# Fitting a minibinder to a SpoIIAA-like protein

A protein surface that mixes oily and polar groups poses a problem of placement: a binder must cover the hydrocarbon without cutting polar groups off from their partners. The site on this SpoIIAA-like protein from Salinimicrobium was such a surface, with aromatic and aliphatic side chains lying beside amides and charges. All structures and binding outcomes described here were computational predictions, and none came from an experiment.

Target sequence: MARPLKTLELEFTVLEFFDNYVISQPREGELLAGKQVAALVEVCSDFYAEKNFVYLSYRVNDYNVNPTIYLNLNEVRNLAGIGVVSRKPSSLNMASFEKRFCKIPYEIFLDLDKALLWTQEVIEEKNKKADL

Starting binder, 63 residues: MEISLDELIKFLLKFDSKGFQAQYSSENGEIIFKFIDKKGEIYYLFLRDKDDKIYFEKLEKEQ

In silico complex, binder last:
Amino acid sequence: MARPLKTLELEFTVLEFFDNYVISQPREGELLAGKQVAALVEVCSDFYAEKNFVYLSYRVNDYNVNPTIYLNLNEVRNLAGIGVVSRKPSSLNMASFEKRFCKIPYEIFLDLDKALLWTQEVIEEKNKKADL
Amino acid sequence: MEISLDELIKFLLKFDSKGFQAQYSSENGEIIFKFIDKKGEIYYLFLRDKDDKIYFEKLEKEQ
């Protein structure tokens, strides 16, 4: 079983950092809007610096997302993609709607193993574009 | 009435999202946004997501 390189607790989520992906598990009843995204960008920049990474949202709890938070994520230059992992139908349905707002790679998975395979594909694609 | 994603984005950006909530019903693809404007007034926006299109149904202010 893999262990995170760092665990960070914020008011609205718990983050587990790995070499090229971070798993976020938002807390019950929280809101992800502009303020929360700004905090996530800051802590991810502190950890990854310029290294390409994927953000994985593990949706165990019920929480709210303002879908306009996705509009400017392409400005986070080393964010290669966003993955959502959930077995809850309501979470999967809402994530599908949220995907419409996102300009970077965004995919939805039933289990973490599939999300991790996708993570490597997206990171490899972003690395190729950086070499050109 | 069908609306574009761009029109929906412009609309959502007009509102303060501090009280934002979103609900999705799979029975008919209905989506309800609850949000609070800058004056503290609560609104409900009713949308329908069908066939890769977004339809505006109504906007209601909480009494």

The binder presented a helix and a sheet to the site. On its helix, Leu5, Leu8, Ile9 and Leu12 met target Phe101, while Ile31, Phe33 and Ile54 of its sheet met target Phe97. Each variant was made from the best design so far, called the parent, and compared with it.

## 1. M1N and D16E

The first variant altered binder Met1, at the chain's tip, and Asp16, in the helix. Neither had a steady contact with the target. Predicted binding was improved, and the variant became the parent.

Asn1 remained unengaged, but Glu16 hydrogen-bonded to target Asn66 and Thr68. The binder also shifted: its Gln23 reached target Asn64 and its Tyr24 reached target Val65 and Pro67, while its Leu8 and Phe20 gave up contacts. Glutamate's extra methylene may have supplied useful reach, although neither replacement was tested alone.

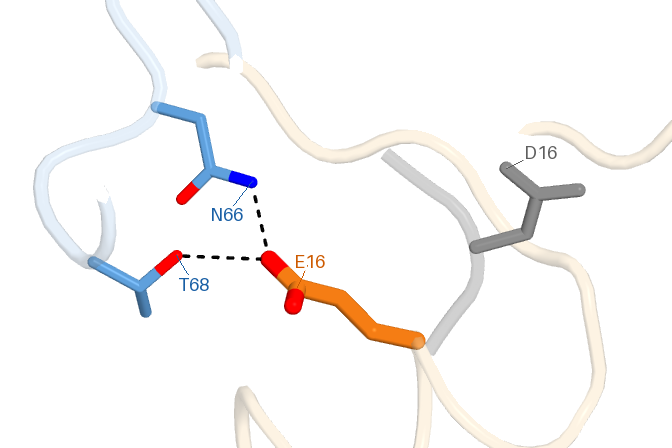
D16E beside target Asn66 and Thr68, with the old side chain gray, the new one orange and target residues blue, as in all the close-ups. Only one of the repeated predictions is pictured each time, with dashes for its possible hydrogen bonds; a bond that most other predictions lack is treated as absent in the text.

## 2. L5D and Q23H

Binder Leu5, in the helix, rested against target Arg100 and Phe101, and Gln23, on the first strand, hydrogen-bonded to target Asn64. With both replaced, predicted affinity was much lower.

His23 preserved the bond to Asn64, and Asp5 formed a salt bridge with Arg100. However, binder positions 5 and 12 both lost contact with Phe101. The ion pair probably could not repay the loss of nonpolar cover, though the histidine may have contributed.

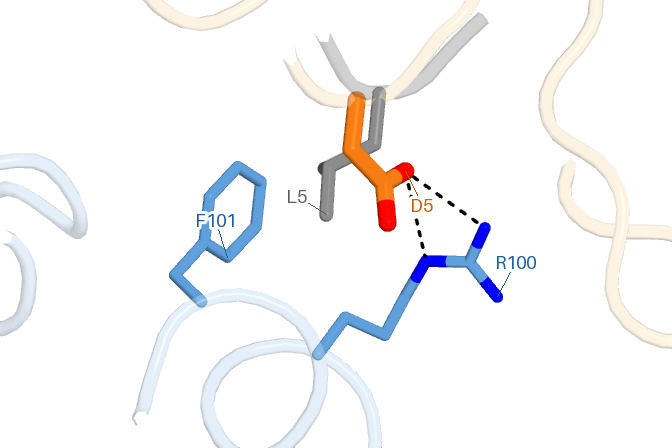
L5D with target Arg100 and Phe101.

## 3. L12E and Q21E

Binder Leu12 lay against target Thr68 and Phe101, while Gln21, on the first strand, grazed target Leu31. The variant was far inferior by the score.

No reliable bound arrangement emerged, so new contacts could not be assigned. Placing carboxylates beside nonpolar groups carries a desolvation cost, and either glutamate might have incurred it.

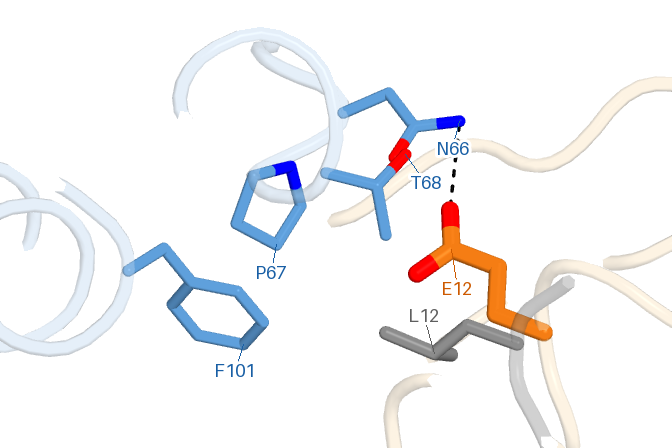
L12E with target Asn66, Pro67, Thr68 and Phe101.

## 4. E16D and I54Y

This variant shortened binder Glu16, the partner of target Asn66 and Thr68, and enlarged Ile54, which only brushed target Phe97 and Arg100 from the fourth strand. The pair was expected to hurt binding severely.

Tyr54 contacted both neighbors and hydrogen-bonded to Arg100, but Asp16 kept only Asn66. Binder Tyr24 also lost its hydrogen bonds to target Glu98 and the Met94 backbone. The shorter acid, the bulkier ring or both may have unsettled the fit.

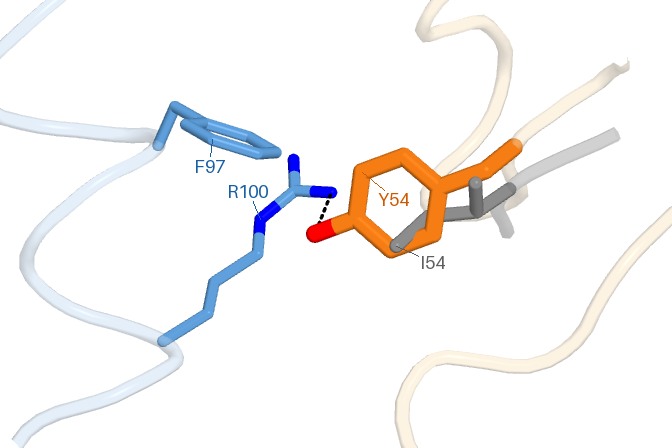
I54Y with target Phe97 and Arg100.

## 5. A22V

Binder Ala22, on the first strand, made only glancing contact with target Leu31 and Asn66. Valine here gave a much higher predicted affinity, and the variant became the parent.

Val22 settled against Asn66. Its added methyl groups probably filled space that alanine left open, and β-branched residues also suit strands. Because the replacement was made alone, the gain could be assigned to it.

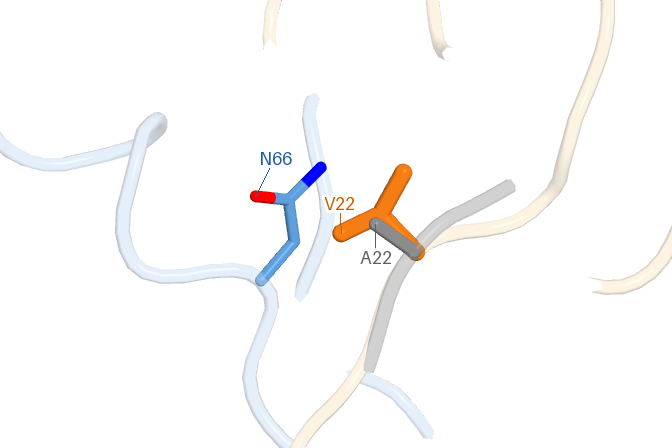
A22V beside target Asn66.

## 6. Q23M and Y24F

Next along that strand, binder Gln23 touched target Asn64. Binder Tyr24 lay among target Val65, Pro67, Met94, Phe97 and Glu98, hydrogen-bonding to Glu98 and the Met94 backbone. Replacing both improved predicted binding, and both replacements were carried forward.

Met23 reached Leu31 as well as Asn64. Phe24 kept the ring's neighbors without the hydrogen bonds, and binder Ser26 gained contact with target Asn93. Better nonpolar coverage was a plausible cause, but the credit could not be divided.

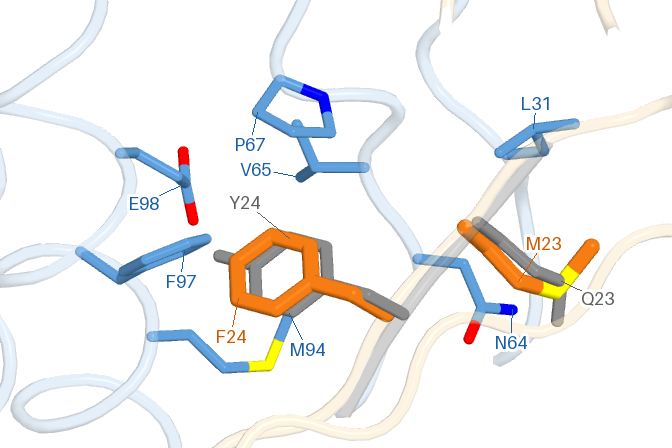
Y24F and Q23M with target Leu31, Asn64, Val65, Pro67, Met94, Phe97 and Glu98.

## 7. L12F and Q21E

Binder Leu12 still contacted target Thr68 and Phe101, and Gln21 now rested on target Leu31. In this variant, predicted binding was greatly reduced.

Phe12 added target Pro67 to its neighbors, but other helix contacts disappeared: binder Leu5 with target Arg100, Leu13 with target Leu71, and the Glu16 hydrogen bond to Thr68. The ring may have wedged the helix away. Glu21, which slipped back from Leu31, was also present in variant 3 and could have been responsible in both cases.

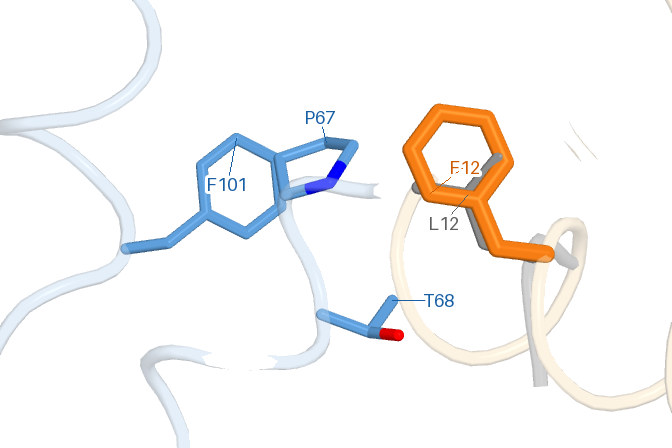
L12F with target Pro67, Thr68 and Phe101.

## 8. I31V and E60V

Binder Ile31, on the second strand, touched target Phe97, whereas Glu60, on the fourth, had no lasting partner. Predicted binding was essentially unchanged, and the parent was retained.

Val31 still met Phe97, and Val60 stayed out of the interface. Binder Asp49 gained contact with Phe97 as Ser26 lost contact with target Met94.

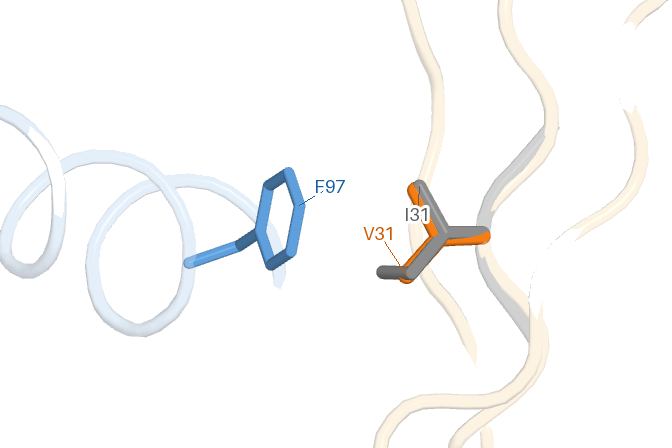
I31V beside target Phe97.

## 9. I31V

Here binder Ile31 was trimmed on its own, next to target Phe97. The variant was about level with the parent by the score.

The same small rearrangement of binder Asp49 and Ser26 appeared. Valine still reached the ring, which suggested that isoleucine's extra carbon was dispensable.

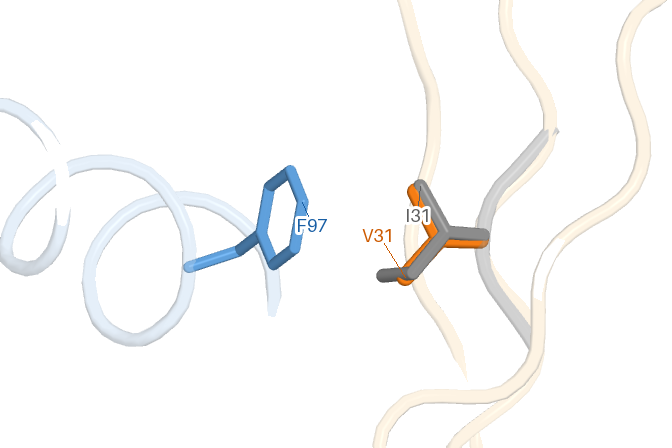
I31V with target Phe97.

## 10. E16M

Binder Glu16 hydrogen-bonded to target Asn66 and Thr68 and also lay against the threonine. Methionine was expected neither to help nor to hurt.

Met16 retained the Thr68 contact without hydrogen bonding, while binder Leu13 lost target Leu71. This refined the reading of variant 1: a side chain long enough to reach Thr68 may have mattered more than the carboxylate itself. Glu16 stayed in the parent.

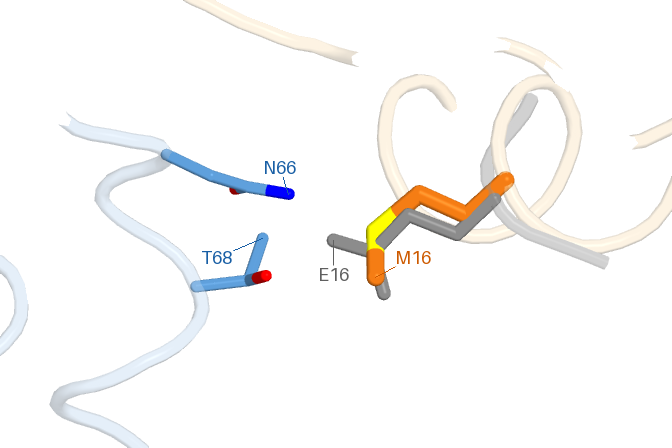
E16M with target Asn66 and Thr68.

## 11. S26V and D52N

Binder Ser26, on the first strand, touched target Asn93 and Met94, and Asp52, in a loop, made a backbone hydrogen bond to target Arg100. Predicted affinity hardly moved.

Val26 kept serine's neighbors, while Asn52 only skimmed Arg100. Losing the loop's hydrogen bond carried no evident cost in this combination.

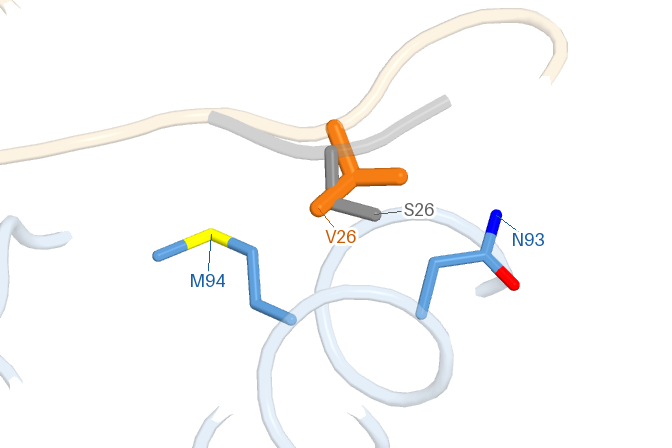
S26V with target Asn93 and Met94.

## 12. S26V

The replacement of binder Ser26, beside target Asn93 and Met94, was then made alone. It left predicted binding unchanged.

Valine touched the same residues. A neighborhood that was part amide and part hydrocarbon apparently accepted either small side chain.

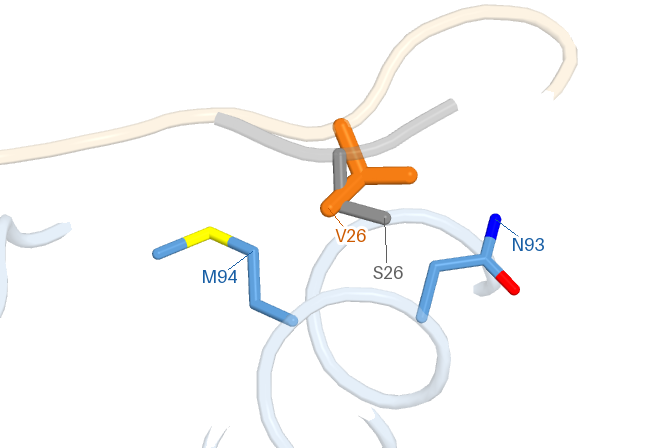
S26V beside target Asn93 and Met94.

## 13. I31V and E62M

Binder Ile31, against target Phe97, was replaced together with Glu62, which had no steady target contact near the chain's end. By the score, the variant was neither superior nor inferior.

Val31 reproduced its earlier contacts, and Met62 found no partner. Added hydrophobicity presumably offered little where it did not meet the target.

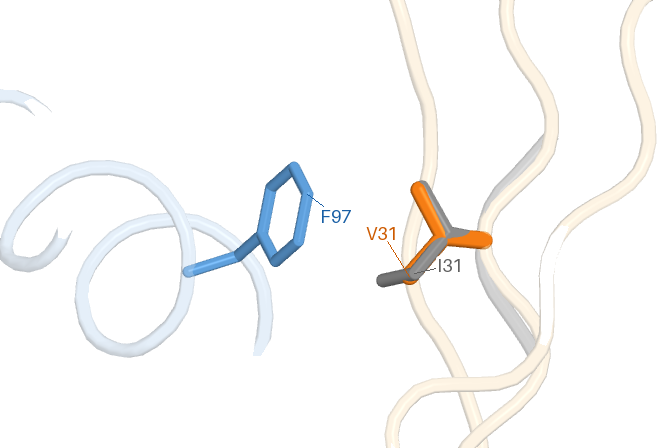
I31V next to target Phe97.

## 14. S26V and I31V

This variant placed valines at binder Ser26, by target Asn93 and Met94, and Ile31, by target Phe97. Predicted affinity stayed about the same.

Each valine kept its predecessor's neighbors. The replacements, neutral separately, showed no sign of cooperating.

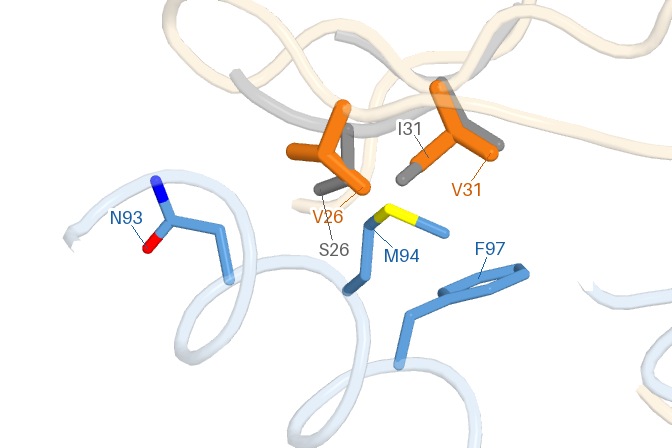
S26V and I31V with target Asn93, Met94 and Phe97.

## 15. F46Y and D52N

Binder Phe46, on the third strand, had no regular target contact, and the Asp52 backbone bonded to target Arg100. No appreciable change in predicted binding followed.

Tyr46 remained outside the interface. This time Asn52 kept the backbone bond and added a further hydrogen bond to Arg100. Such bonds compete with water, which may explain why neither losing nor gaining them here made much difference.

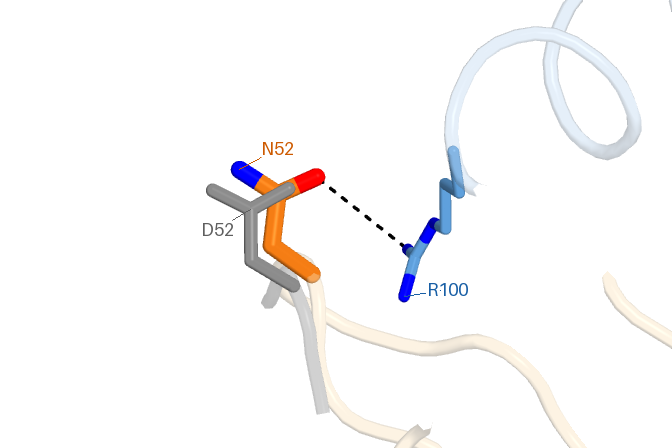
D52N beside target Arg100.

## 16. V22Q

Binder Val22, seated against target Asn66, was exchanged for a longer, polar residue. Predicted affinity fell sharply.

Gln22 contacted target Asn64 instead. Its binder neighbors came away too, Gln21 from target Leu31 and Met23 from both Leu31 and Asn64. With the alanine result, this suggested a close steric requirement: alanine underfilled the space, valine fitted, and glutamine disturbed the strand's seating.

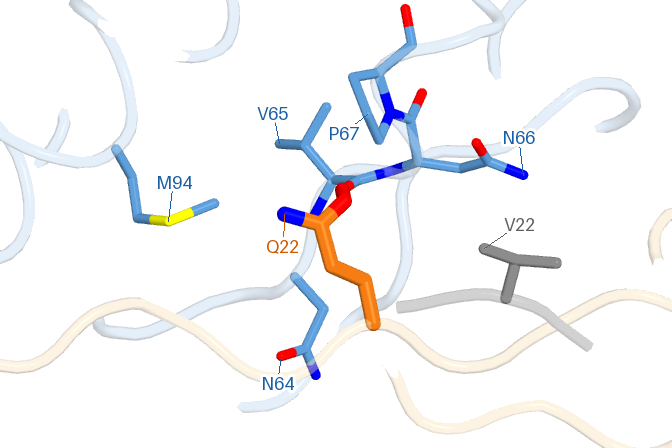
V22Q, with the old binder laid onto the new pose, and target Asn64, Val65, Asn66, Pro67 and Met94.

## 17. E16A and F24L

Binder Glu16 engaged target Asn66 and Thr68, and Phe24 sat among target Val65, Pro67, Met94, Phe97 and Glu98. Shrinking both produced a variant that was far inferior by the score.

Ala16 had no steady contact, and binder Leu13 lost target Leu71. Leu24 kept most of the ring's neighbors but met Val65 through a backbone-to-backbone hydrogen bond, while binder Leu8 and Asp49 gained contact with Phe97. Lost reach at position 16, lost aromatic surface at 24, or both could have accounted for the drop.

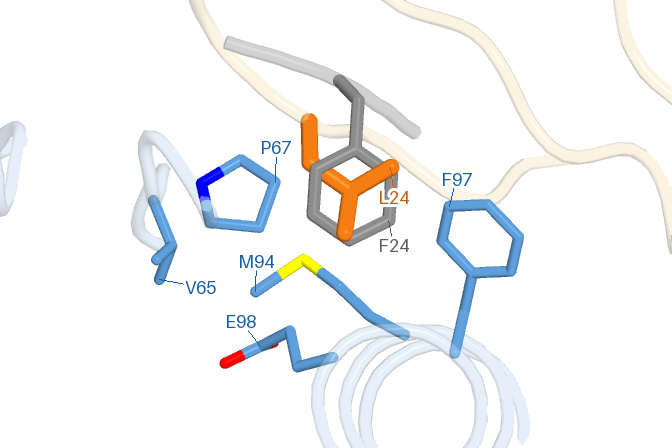
F24L with target Val65, Pro67, Met94, Phe97 and Glu98.

## 18. L12V and K53I

Binder Leu12 touched target Thr68 and Phe101, and Lys53, on the fourth strand, lay just within reach of target Arg100. Predicted binding was about the same, so the parent stood.

Val12 kept Thr68 but lost Phe101, and Ile53 remained peripheral. Position 12 thus appeared to tolerate a smaller aliphatic residue, perhaps because binder Leu5 and Ile9 still covered Phe101.

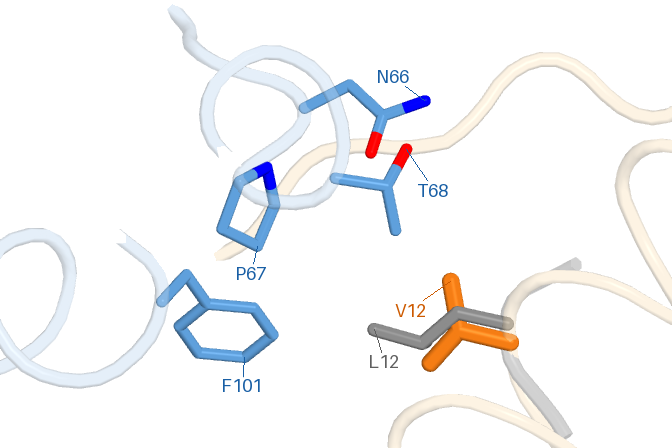
L12V with target Asn66, Pro67, Thr68 and Phe101.

## The resulting design

Variant 6 was the best overall, carrying M1N, D16E, A22V, Q23M and Y24F. Its predicted binding was greatly improved over the start, and its interface was modelled with confidence.

Final binder: NEISLDELIKFLLKFESKGFQVMFSSENGEIIFKFIDKKGEIYYLFLRDKDDKIYFEKLEKEQ

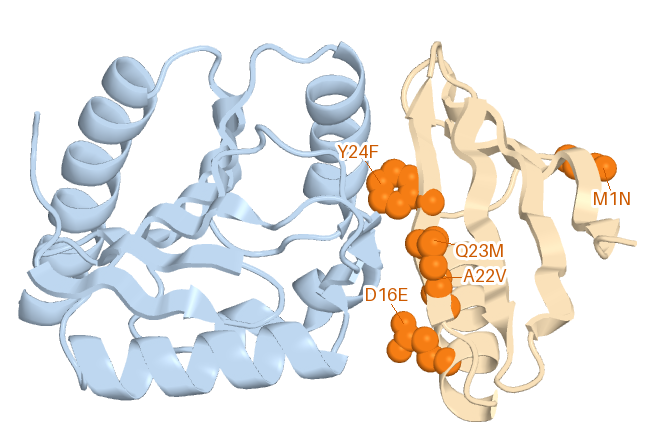
The final complex, with the target pale blue, the binder pale orange and side chains that differ from the start shown as orange spheres.

## What this target wants from a binder

The predictions favored close, largely nonpolar packing along the binder's first strand. The clearest preference was for compact, branched valine at position 22, against target Asn66. Methionine at 23, over target Leu31 and Asn64, and phenylalanine at 24, among target Val65, Pro67, Met94, Phe97 and Glu98, were favored as a pair.

On the binder's helix, the best predictions kept aliphatic residues at 5, 9, 12 and 13 to cover target Thr68, Leu71 and Phe101, and a long side chain at 16, either glutamate or methionine, to reach Thr68. Binder Phe33 and isoleucine or valine at 31 covered target Phe97. Binder Asp49 formed a salt bridge with target Arg100, although its value was never tested. Positions 26, 46, 52, 53, 60 and 62 tolerated the replacements tried.

The predictions argued most directly against glutamine at binder position 22. Evidence from paired replacements also counseled against acids at 5, 12 or 21, aromatic bulk at 12 or 54, and smaller side chains at 16 or 24. A new hydrogen bond or salt bridge did not by itself raise predicted affinity, and the favored designs were those that filled space while keeping the neighboring packing intact.